User: A tyrosine on a loop of the target, a DUF2513 domain-containing protein from Anaerotignum, meets two helices of an 85-residue minibinder. How is the interface arranged around it?

Target sequence: MELNPYCIKNILIVLEKSMEPDQFGVVRPIVPEELLGKPPLDCYPNNVLMYHIQQMFNSNLLVRGKTYINSGIPLISDISPVGHQYLKILKDETNFKKFVTALSKTPDILSALVSLIPK

Starting binder sequence: SRAALEAAIAAVQFNPAEQAELDRAPAPHTKRIVSMMQEAIRENEDPEPEVEFLAGALGRAMPNQTRAMKKKVRNRRRAAAGLPQ

The two are predicted to dock like this:
Amino acid sequence: MELNPYCIKNILIVLEKSMEPDQFGVVRPIVPEELLGKPPLDCYPNNVLMYHIQQMFNSNLLVRGKTYINSGIPLISDISPVGHQYLKILKDETNFKKFVTALSKTPDILSALVSLIPK
Amino acid sequence: SRAALEAAIAAVQFNPAEQAELDRAPAPHTKRIVSMMQEAIRENEDPEPEVEFLAGALGRAMPNQTRAMKKKVRNRRRAAAGLPQ
Repeated sequence: MELNPYCIKNILIVLEKSMEPDQFGVVRPIVPEELLGKPPLDCYPNNVLMYHIQQMFNSNLLVRGKTYINSGIPLISDISPVGHQYLKILKDETNFKKFVTALSKTPDILSALVSLIPK
Repeated sequence: SRAALEAAIAAVQFNPAEQAELDRAPAPHTKRIVSMMQEAIRENEDPEPEVEFLAGALGRAMPNQTRAMKKKVRNRRRAAAGLPQ
């Protein structure tokens, strides 16, 4: 399945809003199904959204939580430090357009993101 | 209290009319959350905290559910567990 850079950015934005720490600094894990009904992610087919979450785990943008035997997709325990750095970069429209171009040349999310960092 | 938790999870199951209403929702993967609750009961000595967490996740994963349907499911779970309404 072709990677959608808009889907990747939108997942990070929704997670950032959903994963606010409590009074003790503790972030609640997110069950991936919670994202399926949450705008703007509700526009993606379920399999597309789940595929992108898996690829974002594989790219170390998301921190894996508990894995259940019958599901395959772990809980999302947090956005990783790398995930936060790249979200900040992708909020800039010029950088996001570069990400779109980079991802069209390689399906490796992390490689595409690293290419955005100035030398 | 394990049997009470299993009864509460079974009480989340919907009759055909309720299931048809849920199938109109954009989040068809809520069945996986129920399966996770069943696994938590099987795999943990004290499953209640994890089941309660997953019940919260279930409520957040059902964005098109009416308040009445969510209340019906919660009341069914509490009745099955012997809790007050």

Expert: Every structure and binding effect described here is computed rather than measured. That tyrosine is target Tyr68, and around it lie binder Met36 and Glu39 from helix 2, and Glu50 and Leu54 from helix 3. Nearby, binder Ile33, Phe53 and Ala57 cover target Val31, while binder Arg32 and Arg60 form salt bridges with target Glu33 and Glu34, respectively.

User: What does changing binder glutamate 52 to arginine, in helix 3, do?

Expert: It gives a better predicted binder, which becomes the current lead. Neither side chain has a steady contact with the target, although binder Asn64 now rests against target Gly37. The charge reversal may suit a site rich in acidic residues, but no direct contact at this position explains the gain.

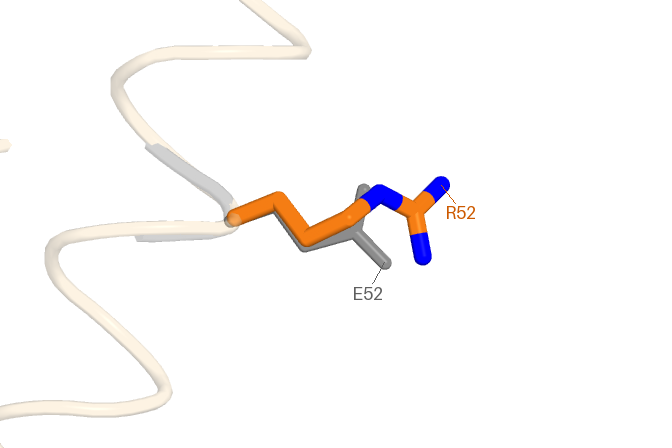
Binder glutamate 52 to arginine, with the old side chain gray and the new one orange; target residues, blue in close-ups, are too distant to be drawn here. Only one of the repeated predictions is pictured each time, with dashes for its possible hydrogen bonds; the text follows the consensus of the predictions, so the two can differ.

User: How about histidine 29 to tyrosine, in the binder's helix 2?

Expert: The calculation disfavors it, so histidine stays. In the current lead, His29 touches target Leu36 and hydrogen-bonds to target Asn46. Tyrosine spreads across target Glu33, Leu36, Asn46 and Met50 but lacks that hydrogen bond. The broader contact apparently fails to repay the lost polar interaction.

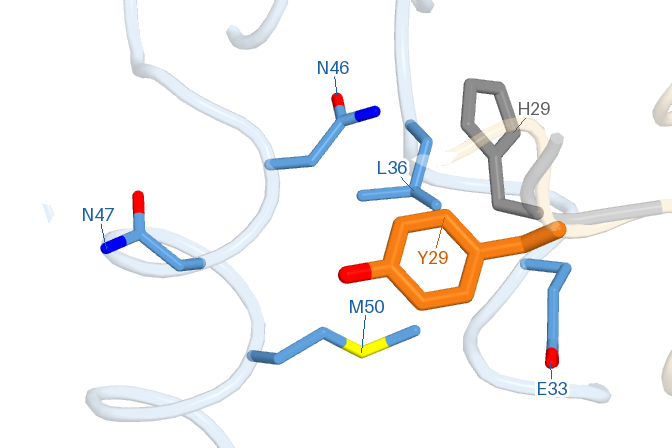
Binder histidine 29 to tyrosine, with target Glu33, Leu36, Asn46 and Met50.

User: Farther along that helix, what about glutamate 39 to leucine?

Expert: This candidate is a far poorer predicted binder. Glu39 lies against target Tyr68 and Ile69 and hydrogen-bonds to the backbone of Ile69. With leucine, the binder cannot be placed reliably on the target. A leucine side chain has no polar atoms to offer that backbone, which may be the problem.

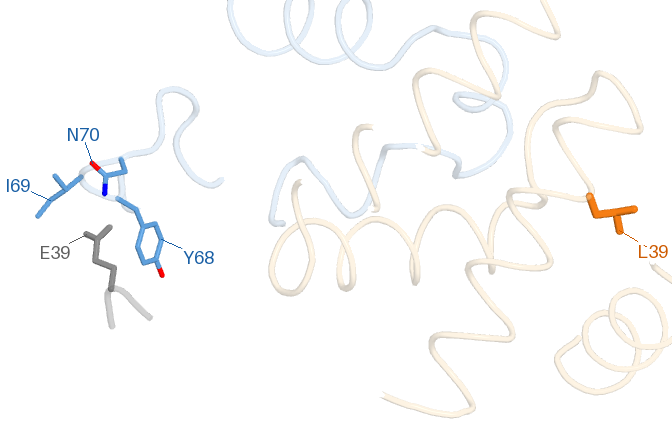
Binder glutamate 39 to leucine, laid onto the earlier pose beside target Tyr68, Ile69 and Asn70.

User: What happens with isoleucine 33 to tyrosine, also in helix 2?

Expert: It is predicted to be very harmful. Ile33 sits against target Val31 and Glu33, whereas the tyrosine candidate has no dependable docking arrangement. A long aromatic side chain may be too bulky for this space.

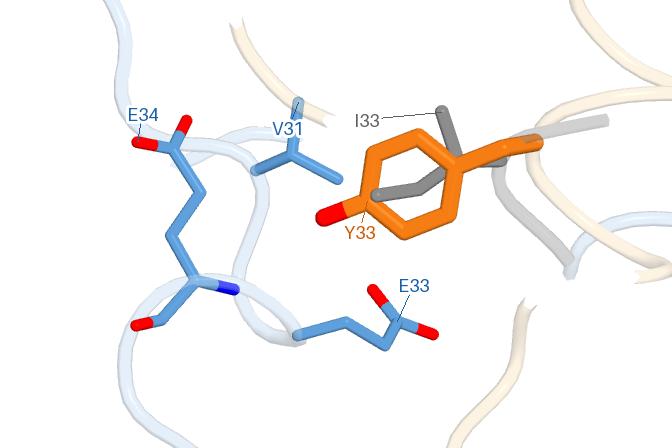
Binder isoleucine 33 to tyrosine, with target Val31, Glu33 and Glu34.

User: And isoleucine 33 to arginine?

Expert: That is strongly disfavored too, and Ile33 stays. Arginine could in principle pair with target Glu33, but no trustworthy pose emerges. Together with the tyrosine result, this suggests that the spot beside target Val31 prefers a compact, nonpolar side chain.

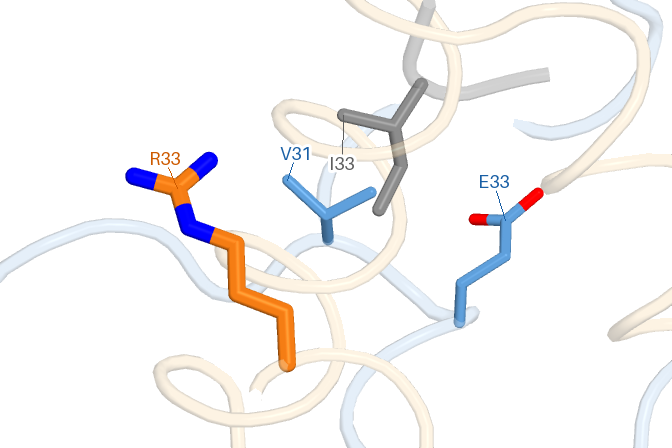
Binder isoleucine 33 to arginine, laid onto the earlier pose beside target Val31 and Glu33.

User: In the binder's helix 3, how does arginine 60 to tyrosine fare?

Expert: By the score, it is far inferior. Arg60 forms a salt bridge with target Glu34, despite lying near the like charge of target Arg28. Tyrosine would remove both the repulsion and the bridge, and the binder's placement becomes uncertain. The bridge seems to be worth the awkward neighbor.

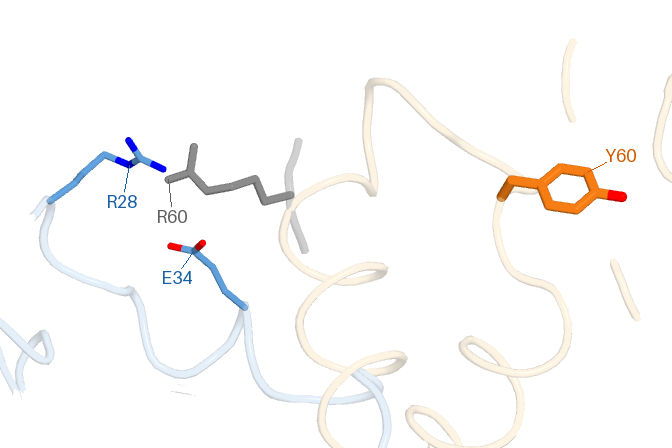
Binder arginine 60 to tyrosine, laid onto the earlier pose beside target Arg28 and Glu34.

User: What about alanine 57 to threonine, a turn earlier?

Expert: The calculation strongly disfavors it. The methyl group of Ala57 nestles against target Val31 and Glu34, and with threonine there is no convincing model of the complex. Threonine branches close to the backbone, so it may crowd this spot, and it also suits a helix less well.

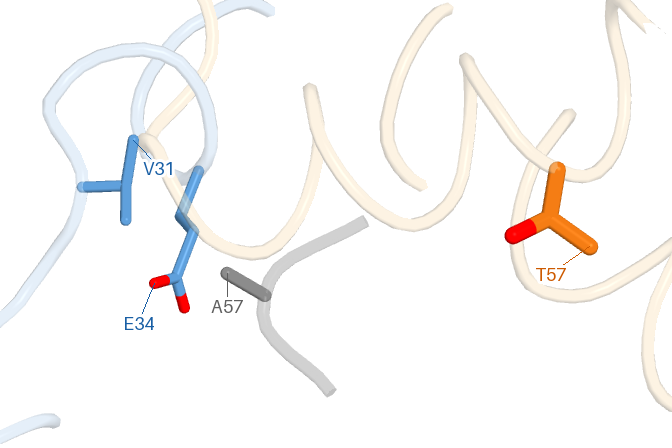
Binder alanine 57 to threonine, laid onto the earlier pose beside target Val31 and Glu34.

User: And glutamate 50 to arginine, in the same helix?

Expert: The result is a much poorer predicted binder. Glu50 makes a salt bridge with target Lys66 and a hydrogen bond with target Tyr68. The arginine candidate finds no reliable position, plausibly because a positive charge would now face the lysine. Unlike binder position 52, this position puts its glutamate to direct use.

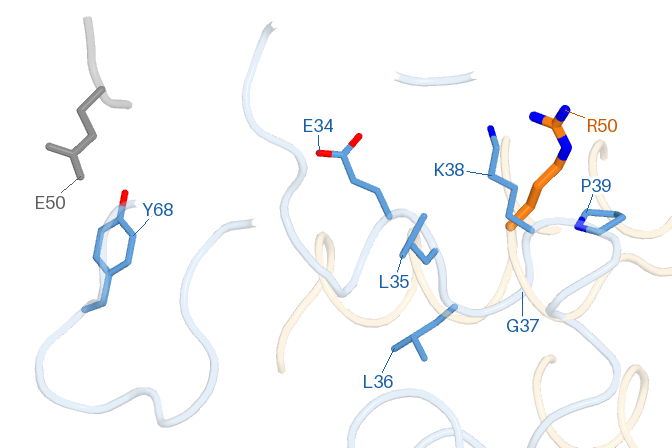
Binder glutamate 50 to arginine, laid onto the earlier pose, with target residues including Glu34, Lys38 and Tyr68.

User: What comes of combining glutamate 39 to glutamine in helix 2 with alanine 61 to phenylalanine in helix 3?

Expert: This candidate is far superior by the score and becomes the current lead, carrying both replacements along with Arg52. Gln39 keeps the contacts with target Tyr68 and Ile69, including the backbone hydrogen bond that leucine cannot make. Where Ala61 touches target Glu34, Phe61 reaches target Glu33 and Leu36.

Elsewhere, binder Gln65 gains hydrogen bonds to target Asn46 and the backbone of Leu36, while binder Ile33 loses its packing against target Val31, and binder Arg60 its packing against target Glu34. A ring beside a leucine is a plausible hydrophobic gain, but the replacements arrive together, so neither can be credited alone.

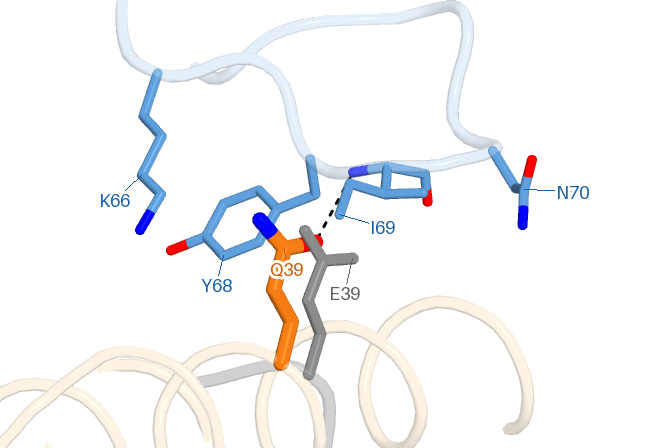
Binder glutamate 39 to glutamine, with target Lys66, Tyr68, Ile69 and Asn70.

User: From there, what does methionine 36 to isoleucine do in helix 2?

Expert: It is predicted to do considerable harm. Met36 leans on target Tyr68, and isoleucine leaves the docking unresolved. Both are hydrophobic, so shape probably matters: flexible methionine can follow a ring that the shorter, branched isoleucine may not fit against.

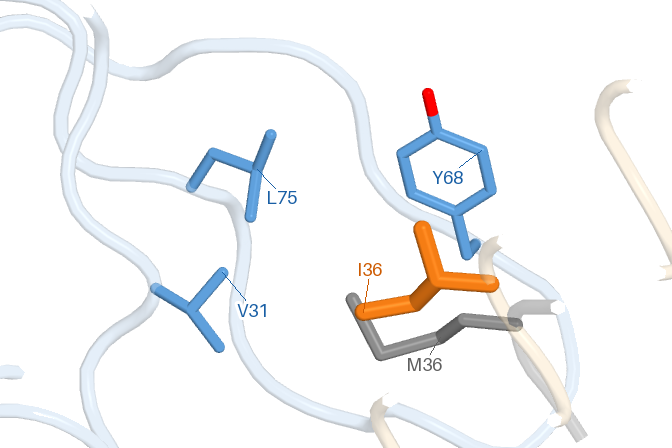
Binder methionine 36 to isoleucine, with target Val31, Tyr68 and Leu75.

User: How about arginine 32 to glutamine in helix 2, together with phenylalanine 53 to methionine in helix 3?

Expert: The pair is heavily disfavored by the calculation. Arg32 forms a salt bridge with target Glu33 and hydrogen-bonds to target Ser71 and the backbone of Ile73. Phe53 covers target Pro29, Val31 and Leu75. With both replaced, the binder has no credible placement. Losing the charge, the ring or both could be responsible.

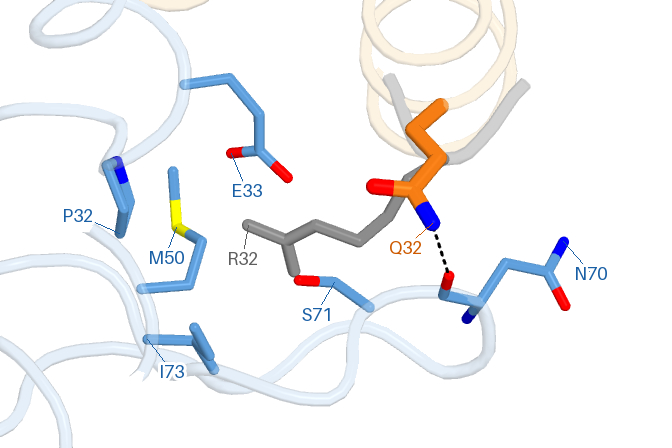
Binder arginine 32 to glutamine, with target residues including Glu33, Ser71 and Ile73.

User: What about glutamine 65 to methionine, in the binder's helix 3?

Expert: That makes a far poorer predicted binder. Gln65 hydrogen-bonds to target Asn46 and the backbone of Leu36, while methionine makes no lasting target contact. Binder Arg32 and Glu50 gain packing against target Glu33 and Lys66, respectively, but this apparently cannot make up for the missing amide.

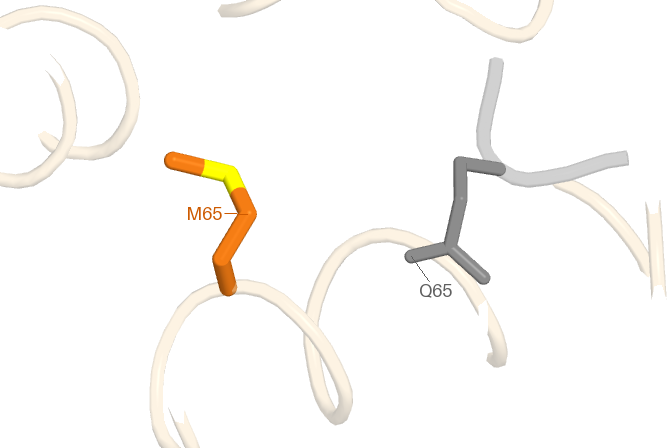
Binder glutamine 65 to methionine, with the old binder laid onto the new pose and no target residue close enough to be drawn.

User: And phenylalanine 53 to tyrosine, on its own?

Expert: It is predicted to be harmless, with about the same result, so the current lead keeps Phe53. Tyrosine preserves the contacts with target Pro29, Val31 and Leu75, touches target Arg28 as well, and hydrogen-bonds to the backbone of Pro29. The new bond may only offset the cost of taking the hydroxyl out of water.

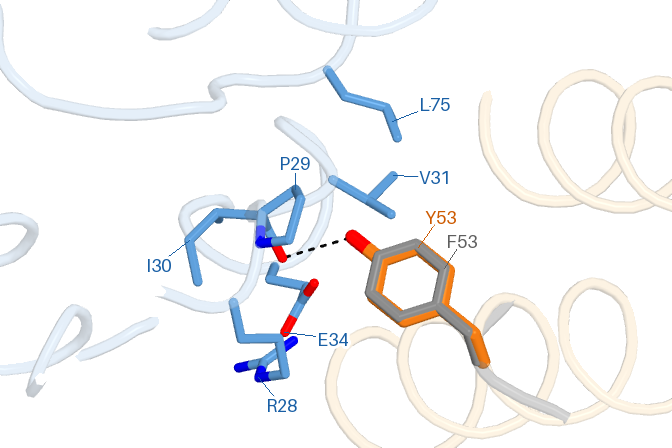
Binder phenylalanine 53 to tyrosine, with target Arg28, Pro29, Val31 and Leu75.

User: Next door, what does leucine 54 to proline do?

Expert: The candidate is far inferior by the score. Leu54 rests against target Tyr68, and with proline no dependable complex is predicted. Proline lacks the backbone hydrogen that a helix uses for bonding, so it may distort helix 3 as well as remove leucine's contact.

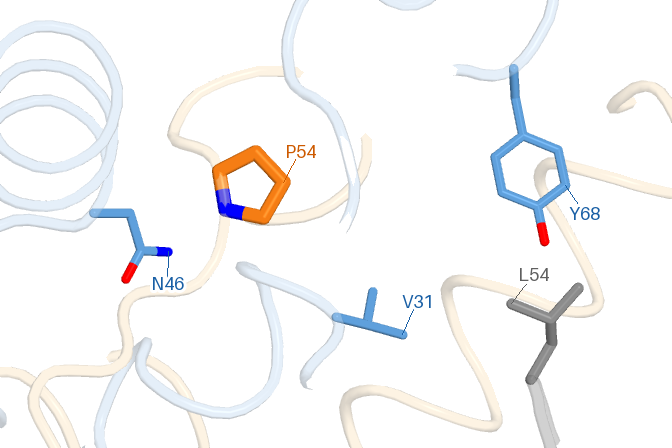
Binder leucine 54 to proline, laid onto the earlier pose, with target Val31, Asn46 and Tyr68.

User: Back in helix 2, how does isoleucine 33 to phenylalanine fare?

Expert: It is strongly disfavored. In the current lead, Ile33 touches only target Glu33, and phenylalanine also reaches target Val31. However, binder Arg32 loses its hydrogen bond to target Ser71, binder Gln65 loses its bond to target Asn46, and binder Lys71 loses a salt bridge with target Asp42. The ring may push the binder out of alignment, which fits the poor showing of the other large side chains here.

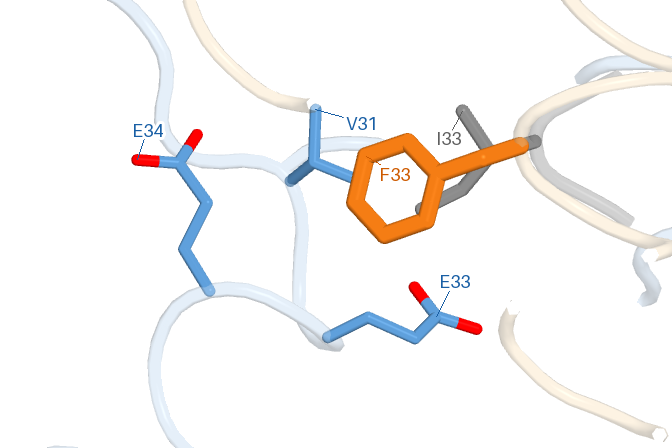
Binder isoleucine 33 to phenylalanine, with target Val31, Glu33 and Glu34.

User: What about leucine 54 to valine, in helix 3?

Expert: This replacement is predicted to be very harmful, and Leu54 stays. The binder's position is again uncertain, so there is no reliable contact to compare with leucine's against target Tyr68. Valine and proline are both shorter than leucine and less suited to helices, so reach, helix stability or both may matter.

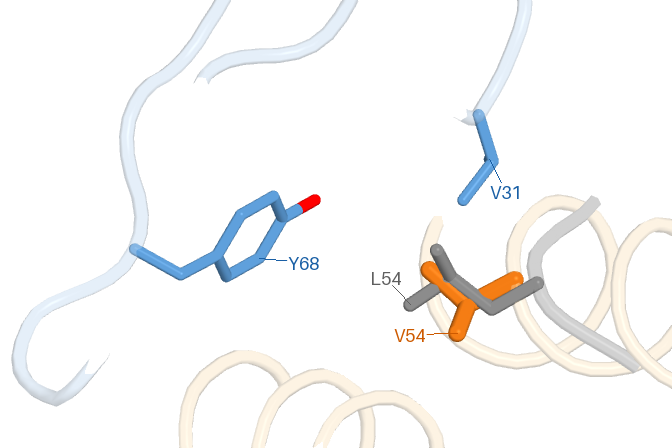
Binder leucine 54 to valine, with target Val31 and Tyr68.

User: And proline 26 to valine, in the binder's helix 2?

Expert: The calculation favors it, and this candidate becomes the current lead. Neither residue stays in touch with the target, so contacts do not explain the improvement. An effect on the shape of helix 2 is possible, but only a guess.

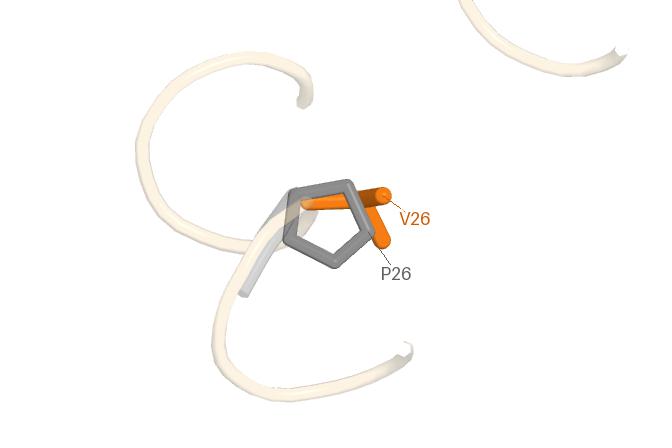
Binder proline 26 to valine, with no target residue close enough to be drawn.

User: Which design is best overall?

Expert: It is the current lead, a far better predicted binder than the starting design, with a confidently modelled interface. It carries proline 26 to valine, glutamate 39 to glutamine, glutamate 52 to arginine and alanine 61 to phenylalanine.

Final binder sequence: SRAALEAAIAAVQFNPAEQAELDRAVAPHTKRIVSMMQQAIRENEDPEPEVRFLAGALGRFMPNQTRAMKKKVRNRRRAAAGLPQ

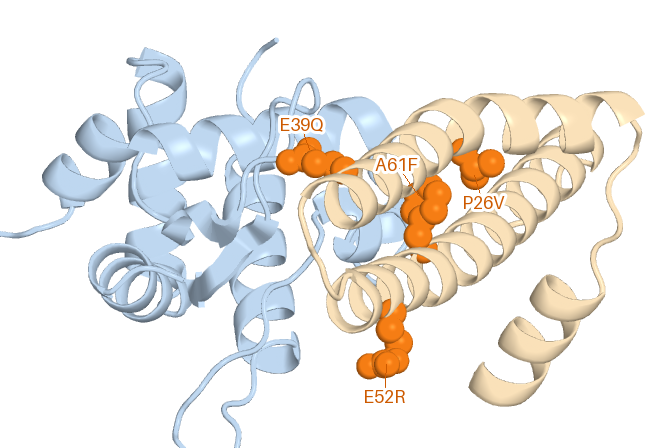
The whole final complex, with the target pale blue, the binder pale orange and the side chains that differ from the start as orange spheres.

User: So what does this target want from a binder?

Expert: The predictions favor a closely fitted nonpolar center. On the binder, that means Met36 and Leu54 against target Tyr68, an aromatic ring at position 53 over target Pro29, Val31 and Leu75, a compact isoleucine at 33 and a small alanine at 57. Phe61 beside target Leu36 is favored in combination with Gln39.

Around that center, they favor matched polar partners: a side chain at binder position 39 that can hydrogen-bond to the backbone of target Ile69, an acid at 50 for target Lys66 and Tyr68, an arginine at 60 for target Glu34, and an amide at 65 for target Leu36 and Asn46. Binder Arg32 pairs with target Glu33, though no candidate isolates its contribution. The final model also has untested salt bridges from binder Glu43 to target Lys66, and from binder Arg67 and Lys71 to target Asp42.

The predictions disfavor larger side chains at binder positions 29, 33 and 57, shorter ones at 36 and 54, and removing or reversing those polar pairings. Extra contact is expected to help little when it comes at the cost of existing hydrogen bonds and salt bridges.